# Side-chain changes in a minibinder against a Paenibacillaceae transcriptional regulator

The target is a transcriptional regulator from Paenibacillaceae. The modelled site is mostly helical, with hydrophobic and charged side chains along the helices and short loop stretches nearby.

Target sequence: MTLYRIGELAKAAHTSERTIDYYTKLGLIAPESRSVKNYRLYSHETLVALERINQLKQEKYTLDEIKSIMSKWNAATSENDVSDRLAELELQMQRLEREVKALEPVINGLKPVQARRALAALLPQGVACMEAIKLLLTQGPPM

The starting binder has 67 residues in three helices: MTEEDLERVLRRIPTRRSRRIAIRILRIARRWAAFLMKYTDDPEIYRELRREYEDLSEIIDLLEANQ

Structure prediction before any mutation:
């Protein structure tokens, strides 16, 4: 990942540091991280965003319109956000699996009819959960 | 699952990192389906769980082939 200090970003984007600071304050862009010396660091994705913002300004969109457009574009194309959401889902599913595995010795100690009765409420929910995972992966825009 | 559905999966999960996470998620879901199939005596629910298991397996195979 290529990271830019504000001066480097301004040069690469053919704009001023004042403009970058202004867009940061407005929430149109955000720094990725901090350097060891506490300077703000911006990603290459921010450079791409600045180029898009400049194009939209040339097309006479207002800043409010640009903010709306960029919000929709970022939501549709953010790969890091998708990966973060998938990682959180995995964590929750791992926790559930540990709970199920912990219950398995207890369930296996029951007679089959008793085990089926104990799990009866979970069966339709289990099917619904798996269908929801499939729909998440097969429907909608690129994650 | 249809061939079109499988192609959509690859477009929706385009990176190696995302595909690896998705495979792990799908394997957990598949184990869950297998667990529930052991405990249902309703043939309709059993058929639904088996179908889900098979669909999840297809998606896993696709993603593993395209890492």
């Amino acid at each position: 990942m290529t990271l830019y200090r504000i001066g480097e970003l301004a040069k690469a984007a053919h704009t001023s540091e004042r403009t970058i600071d202004y867009y940061t304050k407005l929430g149109l862009i955000a720094p990725e991280s901090r350097s060891v010396k506490n300077y703000r660091l911006y990603s290459h994705e921010t450079l791409v965003a600045l180029e898009r913002i400049n194009q939209l300004k040339q097309e006479k969109y207002t800043l409010d319109e640009i903010k709306s457009i960029m919000s929709k574009w970022n939501a549709a194309t953010s790969e890091n956000d998708v990966s973060d959401r998938l990682a959180e889902l995995e964590l929750q599913m791992q926790r559930l699996e540990r709970e199920v595995k912990a219950l398995e010795p207890v369930i296996n100690g029951l007679k089959p009819v008793q085990a089926r009765r104990a799990l009866a409420a979970l069966l339709p929910q289990g099917v619904a959960c798996m269908e929801a995972i499939k729909l998440l992966l097969t429907q909608g825009p690129p994650m | 699952m249809t061939e079109e559905d499988l192609e959509r999966v690859l477009r929706r999960i385009p990176t190696r990192r995302s595909r690896r996470i998705a495979i792990r998620i799908l394997r957990i879901a598949r184990r869950w389906a297998a667990f529930l199939m052991k405990y249902t005596d309703d043939p309709e629910i059993y058929r639904e769980l088996r179908r889900e298991y098979e669909d999840l397996s297809e998606i896993i195979d696709l993603l593993e082939a395209n890492q």

Every structure and binding outcome here comes from computation, not experiment. Each candidate is made from, and compared with, the best design so far, called the reference. All changes are in the binder, and target residues are labelled as such.

## E52H

What happens when histidine replaces E52 in helix 3?

Result: The change is predicted to be neutral, and the reference stays. H52 still touches target M130 and E131. It removes a negative charge beside target E131 but gives up the salt bridge to target K134, so the effects may cancel.

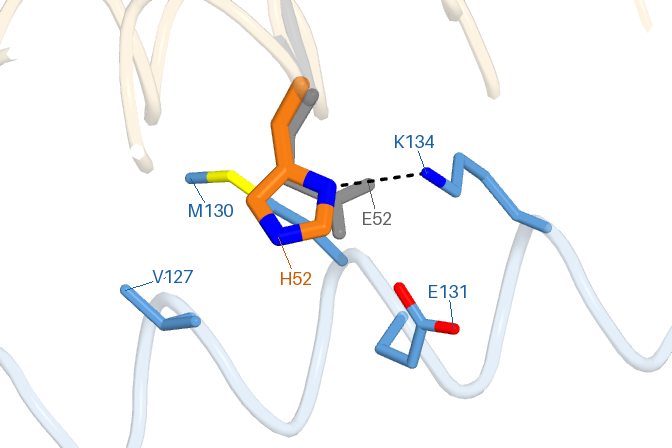
E52H beside target M130, E131 and K134, with the old side chain gray, the new one orange and target residues blue. In every panel, a dashed line is a polar contact in that particular model; the discussion ignores those that don't recur across predictions.

## I25V

How does valine compare with isoleucine at position 25 in helix 2?

Result: Predicted affinity is about the same, and I25 stays. Isoleucine lies against target L86, L89, E90 and M93, while valine touches target E90 and I133. The new hydrophobic contact may partly offset those lost.

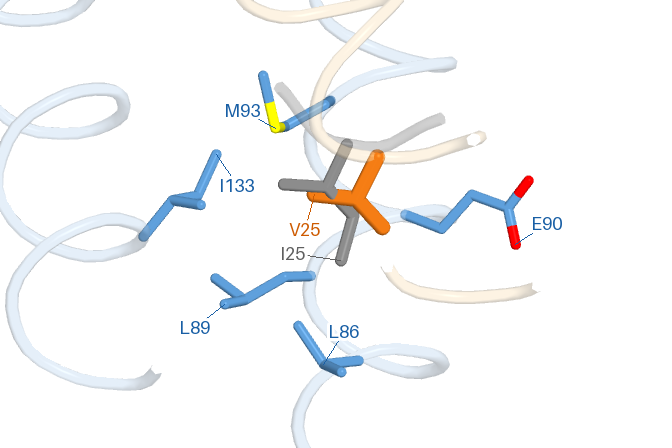
I25V among target L86, L89, E90, M93 and I133.

## R12E

What does reversing the charge of R12 in helix 1 do?

Result: It is expected to hurt and is not kept. R12 hydrogen-bonds to the backbone of target L136, Q139, G140 and P141. Glutamate cannot donate such bonds, a plausible cause, but this candidate cannot be placed reliably, so its contacts are unknown.

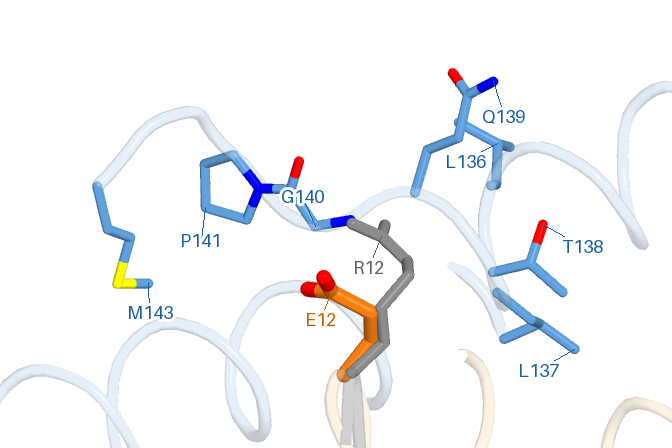
R12E with target L136 through P141 and M143.

## I13T+L36F

What follows from threonine at loop position 13 and phenylalanine at position 36 in helix 2?

Result: The candidate is predicted to bind far more tightly and becomes the reference. L36 touches target L123, whereas the larger F36 also reaches target L122, probably filling this hydrophobic patch better. I13 rests against target L137, while T13 only grazes target N80, L86 and L137. This comparison alone cannot divide the credit.

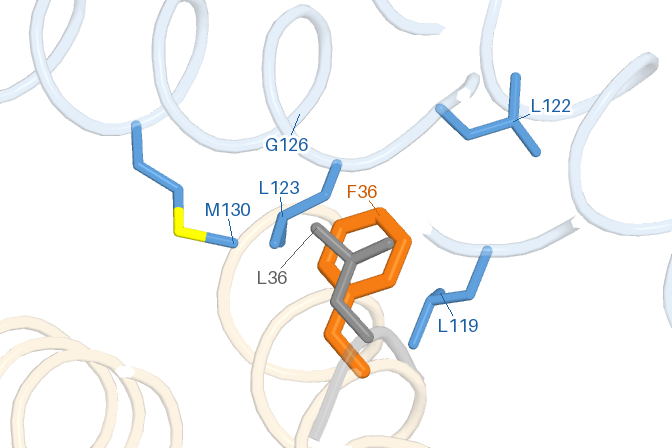
L36F among target L119, L122, L123 and M130.

## R8V+V9A

How does helix 1 fare with smaller side chains at positions 8 and 9?

Result: Predicted affinity is far lower, and the reference stands. R8 hydrogen-bonds to the backbone of target T138 and touches target Q139 and M143, while V8 merely touches target T138. A9 keeps the contacts of V9 with target L137. That points toward the lost arginine, though neither change is tested alone.

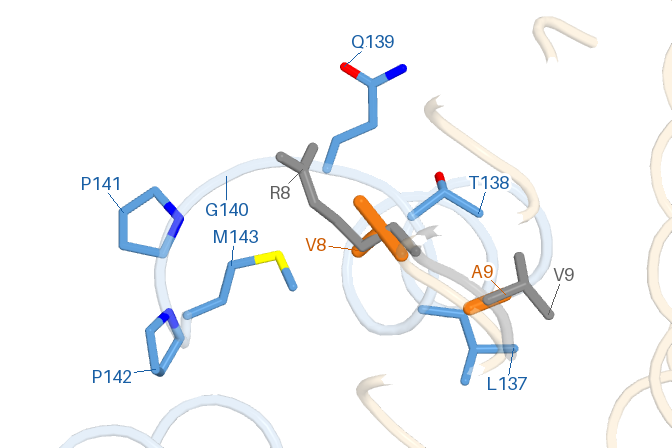
R8V+V9A with target L137 through M143.

## I28V

What is the effect of trimming I28 in helix 2 to valine?

Result: The candidate is predicted to bind far more weakly and is set aside. V28 keeps the contact with target M93 and adds target E97, so local contacts do not explain the drop. Farther away, binder R8 and R12 lose hydrogen bonds to the backbone of target T138 and V82, respectively.

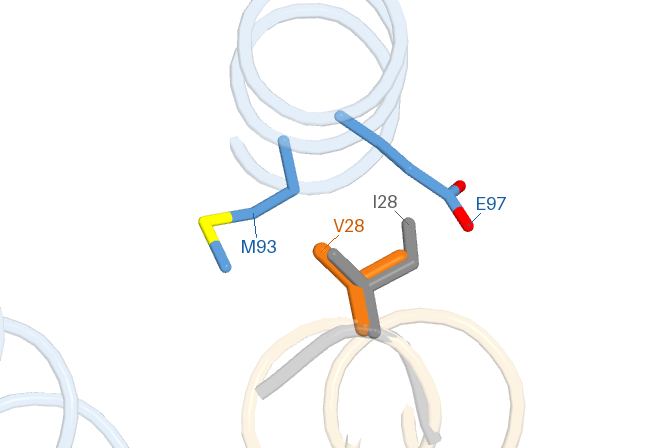
I28V beside target M93 and E97.

## R12W+S18Y

What do aromatic rings do at position 12 in helix 1 and position 18 in helix 2?

Result: The pair is predicted to be strongly deleterious and is dropped. W12 lies against target G140 and P141, without the hydrogen bonds R12 makes to the backbone of target V82, L136 and Q139. Position 18 trades target S83 for V82 and L86. The new contacts probably cannot replace the lost bonds, though either change could contribute.

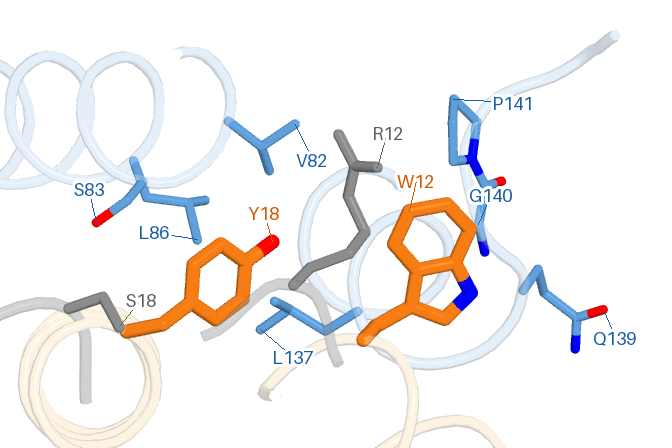
R12W+S18Y with target V82, S83, L86, G140 and P141.

## F36L

What happens if position 36 in helix 2 returns to leucine while T13 remains?

Result: Predicted affinity is lower, so F36 stays. Leucine holds target L123 but no longer reaches target L122, and binder W32 loses contact with target E97. This isolates a contribution from F36, probably through its larger hydrophobic surface.

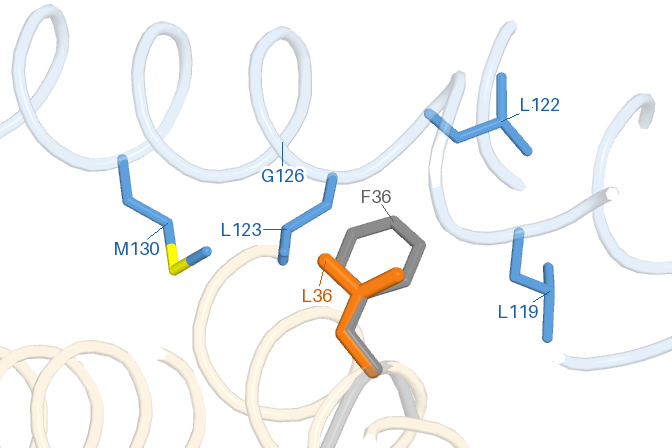
F36L among target L119, L122, L123 and M130.

## I45Y

How does tyrosine serve in place of I45 in helix 3?

Result: It is predicted to be harmful, and I45 is retained. Both side chains touch target L123, so the ring gains no partner. The hydrogen bond from binder W32 to target E97 disappears, hinting that the added bulk disturbs the fit.

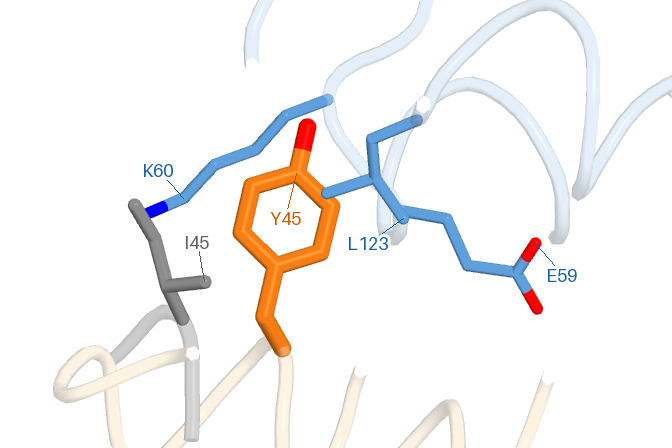
I45Y with target E59, K60 and L123.

## E4R

What comes of swapping E4 in helix 1 for arginine?

Result: The swap is predicted to be harmless but no improvement, so the reference stays. E4 touches target M143, whereas R4 finds no lasting partner. That contact appears to contribute little.

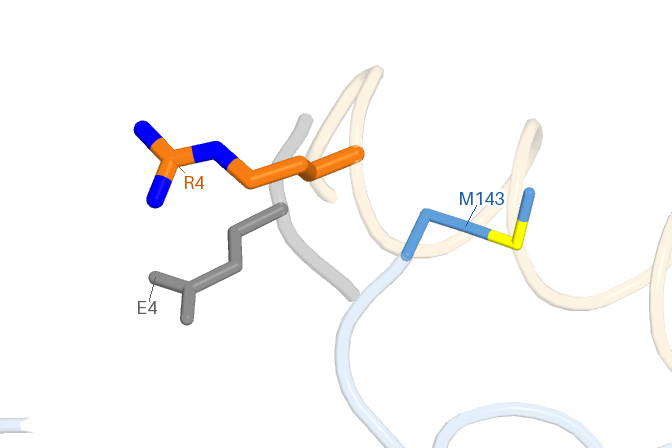
E4R with target M143.

## E4K

What about lysine at the same position?

Result: Predicted affinity is again essentially unchanged, and E4 remains. K4 also gives up target M143 without a stable replacement. Together, the two reversals suggest that charge matters little here.

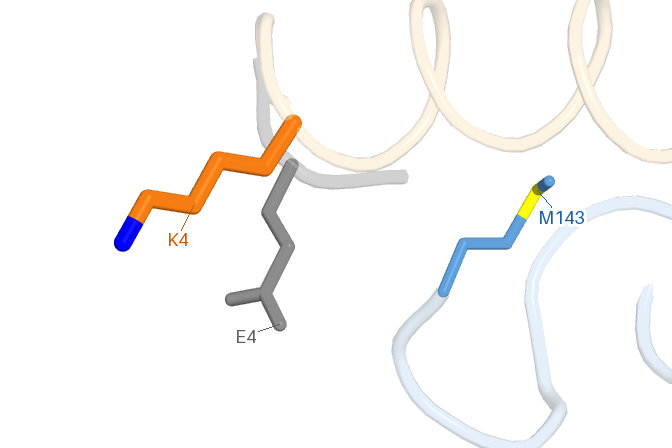
E4K with target M143.

## Y39D

What does aspartate do in place of Y39 at the end of helix 2?

Result: The change is expected to hurt and is left out. Y39 rests against target I107 and L119 and hydrogen-bonds to target N108. D39 keeps target L119 and gains a backbone hydrogen bond with target R116, but seems too short to reach the other partners.

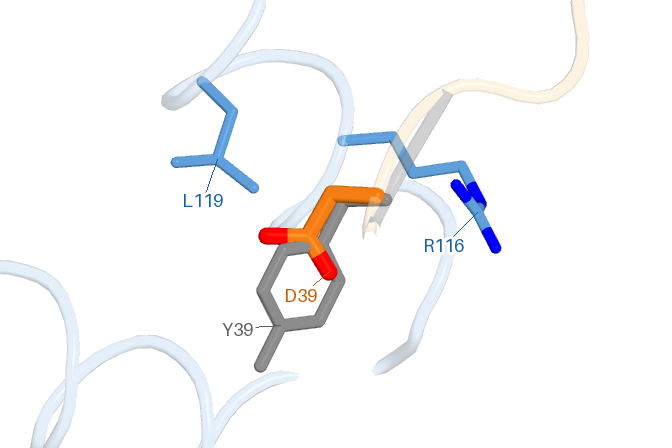
Y39D near target R116 and L119, with the old binder laid onto the new pose.

## P14A

How does alanine compare with P14 in the loop before helix 2?

Result: This candidate is predicted to bind more weakly, so proline stays. P14 touches target D81, while A14 has no persistent contact. Binder V9 and R12 also lose backbone hydrogen bonds with target L137 and V82, respectively, suggesting that the rigid proline helps position helix 1.

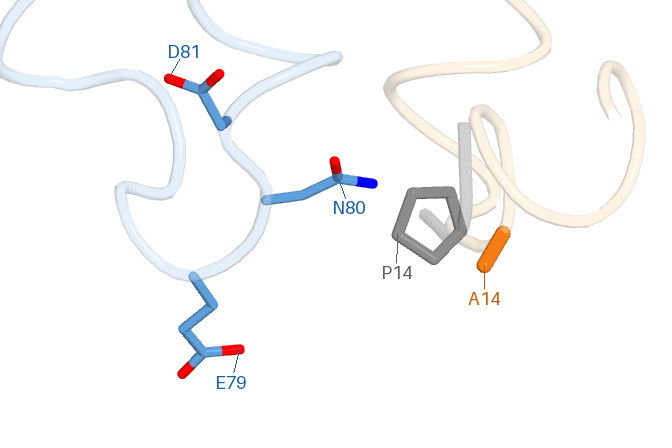
P14A beside target E79, N80 and D81.

## E52H with T13 and F36 present

What does histidine at position 52 in helix 3 do in the current reference?

Result: Predicted affinity is far higher, and this candidate becomes the reference. H52 keeps target M130, touches target E131 without the like-charge pairing, and replaces the salt bridge to target K134 with a hydrogen bond. That bond is absent in the earlier, neutral E52H candidate, which may explain the difference. A change's predicted value can depend on the rest of the binder.

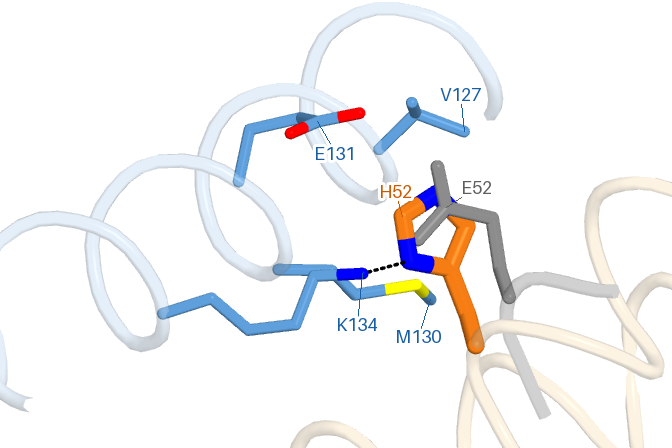
E52H among target V127, M130, E131 and K134.

## A33I+D41E

What follows from enlarging A33 in helix 2 and D41 in the next loop?

Result: The pair is expected to hurt greatly and is not kept. D41 only brushes target R116, while E41 forms a salt bridge with it. I33, like alanine, touches target M130, but neighbouring binder W32 loses target M93 and C129 and its hydrogen bond to target E97. Crowding by isoleucine is a possible cause, though it is not tested alone.

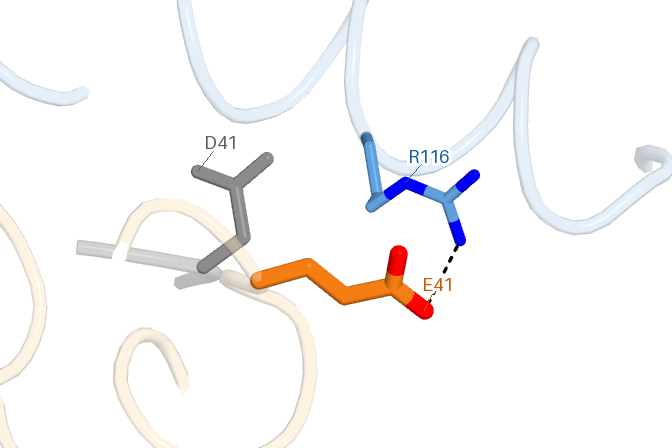
D41E beside target R116.

## R12G+F35E

How does the binder fare with glycine at position 12 in helix 1 and glutamate at position 35 in helix 2?

Result: It is predicted to bind far more weakly, and the reference holds. G12 only skims target V82, losing the hydrogen bonds to the backbone of target E79, V82 and L136. F35 lies against target V100, L103, E104 and I107, while E35 makes no lasting contact, plausibly because a hydrophobic and acidic patch disfavors a carboxylate. Either loss could matter.

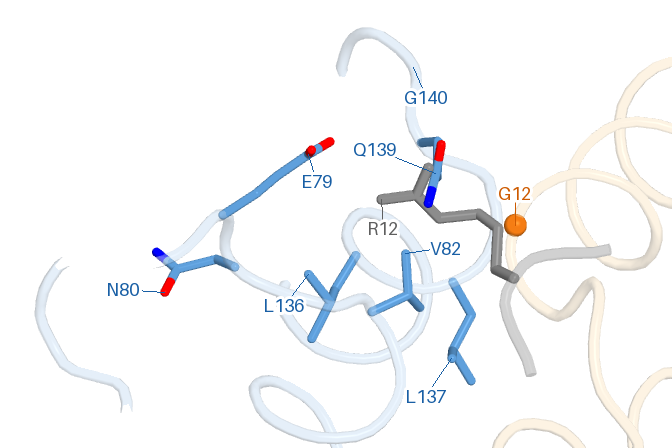
R12G with target E79, V82, L136 and L137.

## W32L+D41Y

What is the effect of leucine at position 32 in helix 2 with tyrosine at loop position 41?

Result: The combination is predicted to be deleterious and is set aside. W32 spans target M93, L96, E97, V100, G126 and C129 and hydrogen-bonds to target E97. L32 retains only target L96 and V100. Y41 gains a hydrogen bond to target R116, which apparently does not compensate.

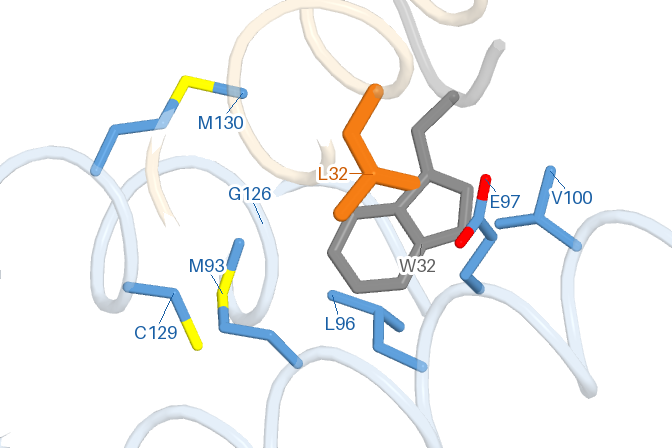
W32L among target M93, L96, E97, V100, G126 and C129.

## W32L+H52N

What happens when the same leucine is paired with asparagine at position 52 in helix 3?

Result: Predicted affinity is far lower, and the reference is unchanged. L32 touches target L96, E97 and V100 but loses the hydrogen bond and the reach to target M93, G126 and C129. N52 still hydrogen-bonds to target K134 but leaves target E131. Both W32L candidates suggest that the large ring matters, although neither isolates it.

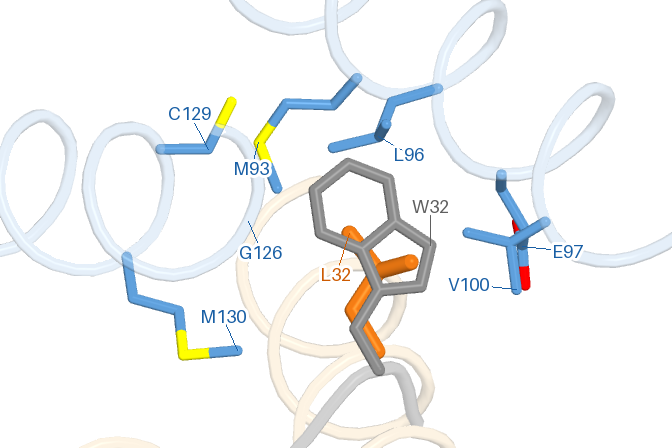
W32L with target L96, E97, V100, C129 and M130.

## The final design

The best design is I13T+L36F+E52H. It is predicted to bind far more tightly than the start, and its interface is modelled with confidence.

Final sequence: MTEEDLERVLRRTPTRRSRRIAIRILRIARRWAAFFMKYTDDPEIYRELRRHYEDLSEIIDLLEANQ

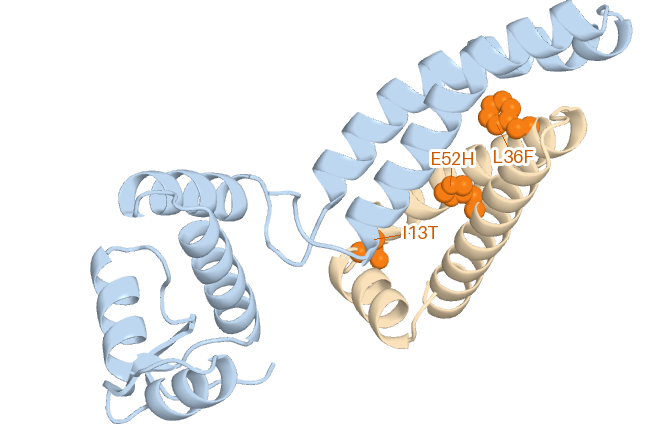
The whole final complex, with the target pale blue, the binder pale orange and the side chains that differ from the start as orange spheres.

## What this target wants from a binder

The predictions favor aromatic side chains along binder helix 2, facing the hydrophobic surface of the target helices. Single changes support F36 against target L122 and L123, and Y39 against target I107, N108 and L119. Support for W32 and F35 comes only from paired changes. Isoleucine is strongly preferred to valine at binder position 28, while position 25 accepts either.

Around this core, the predictions favor hydrogen-bond donors: binder R12, and probably R8, toward the target backbone, and H52 toward target K134 when T13 and F36 are present. Proline suits binder position 14, and position 4 tolerates either charge.

The predictions disfavor acidic residues at binder positions 12 and 39, tyrosine at 45 and, less certainly, glutamate at 35 or extra bulk at 33. They also argue against trading the contacts of binder W32 for a new polar bond to target R116.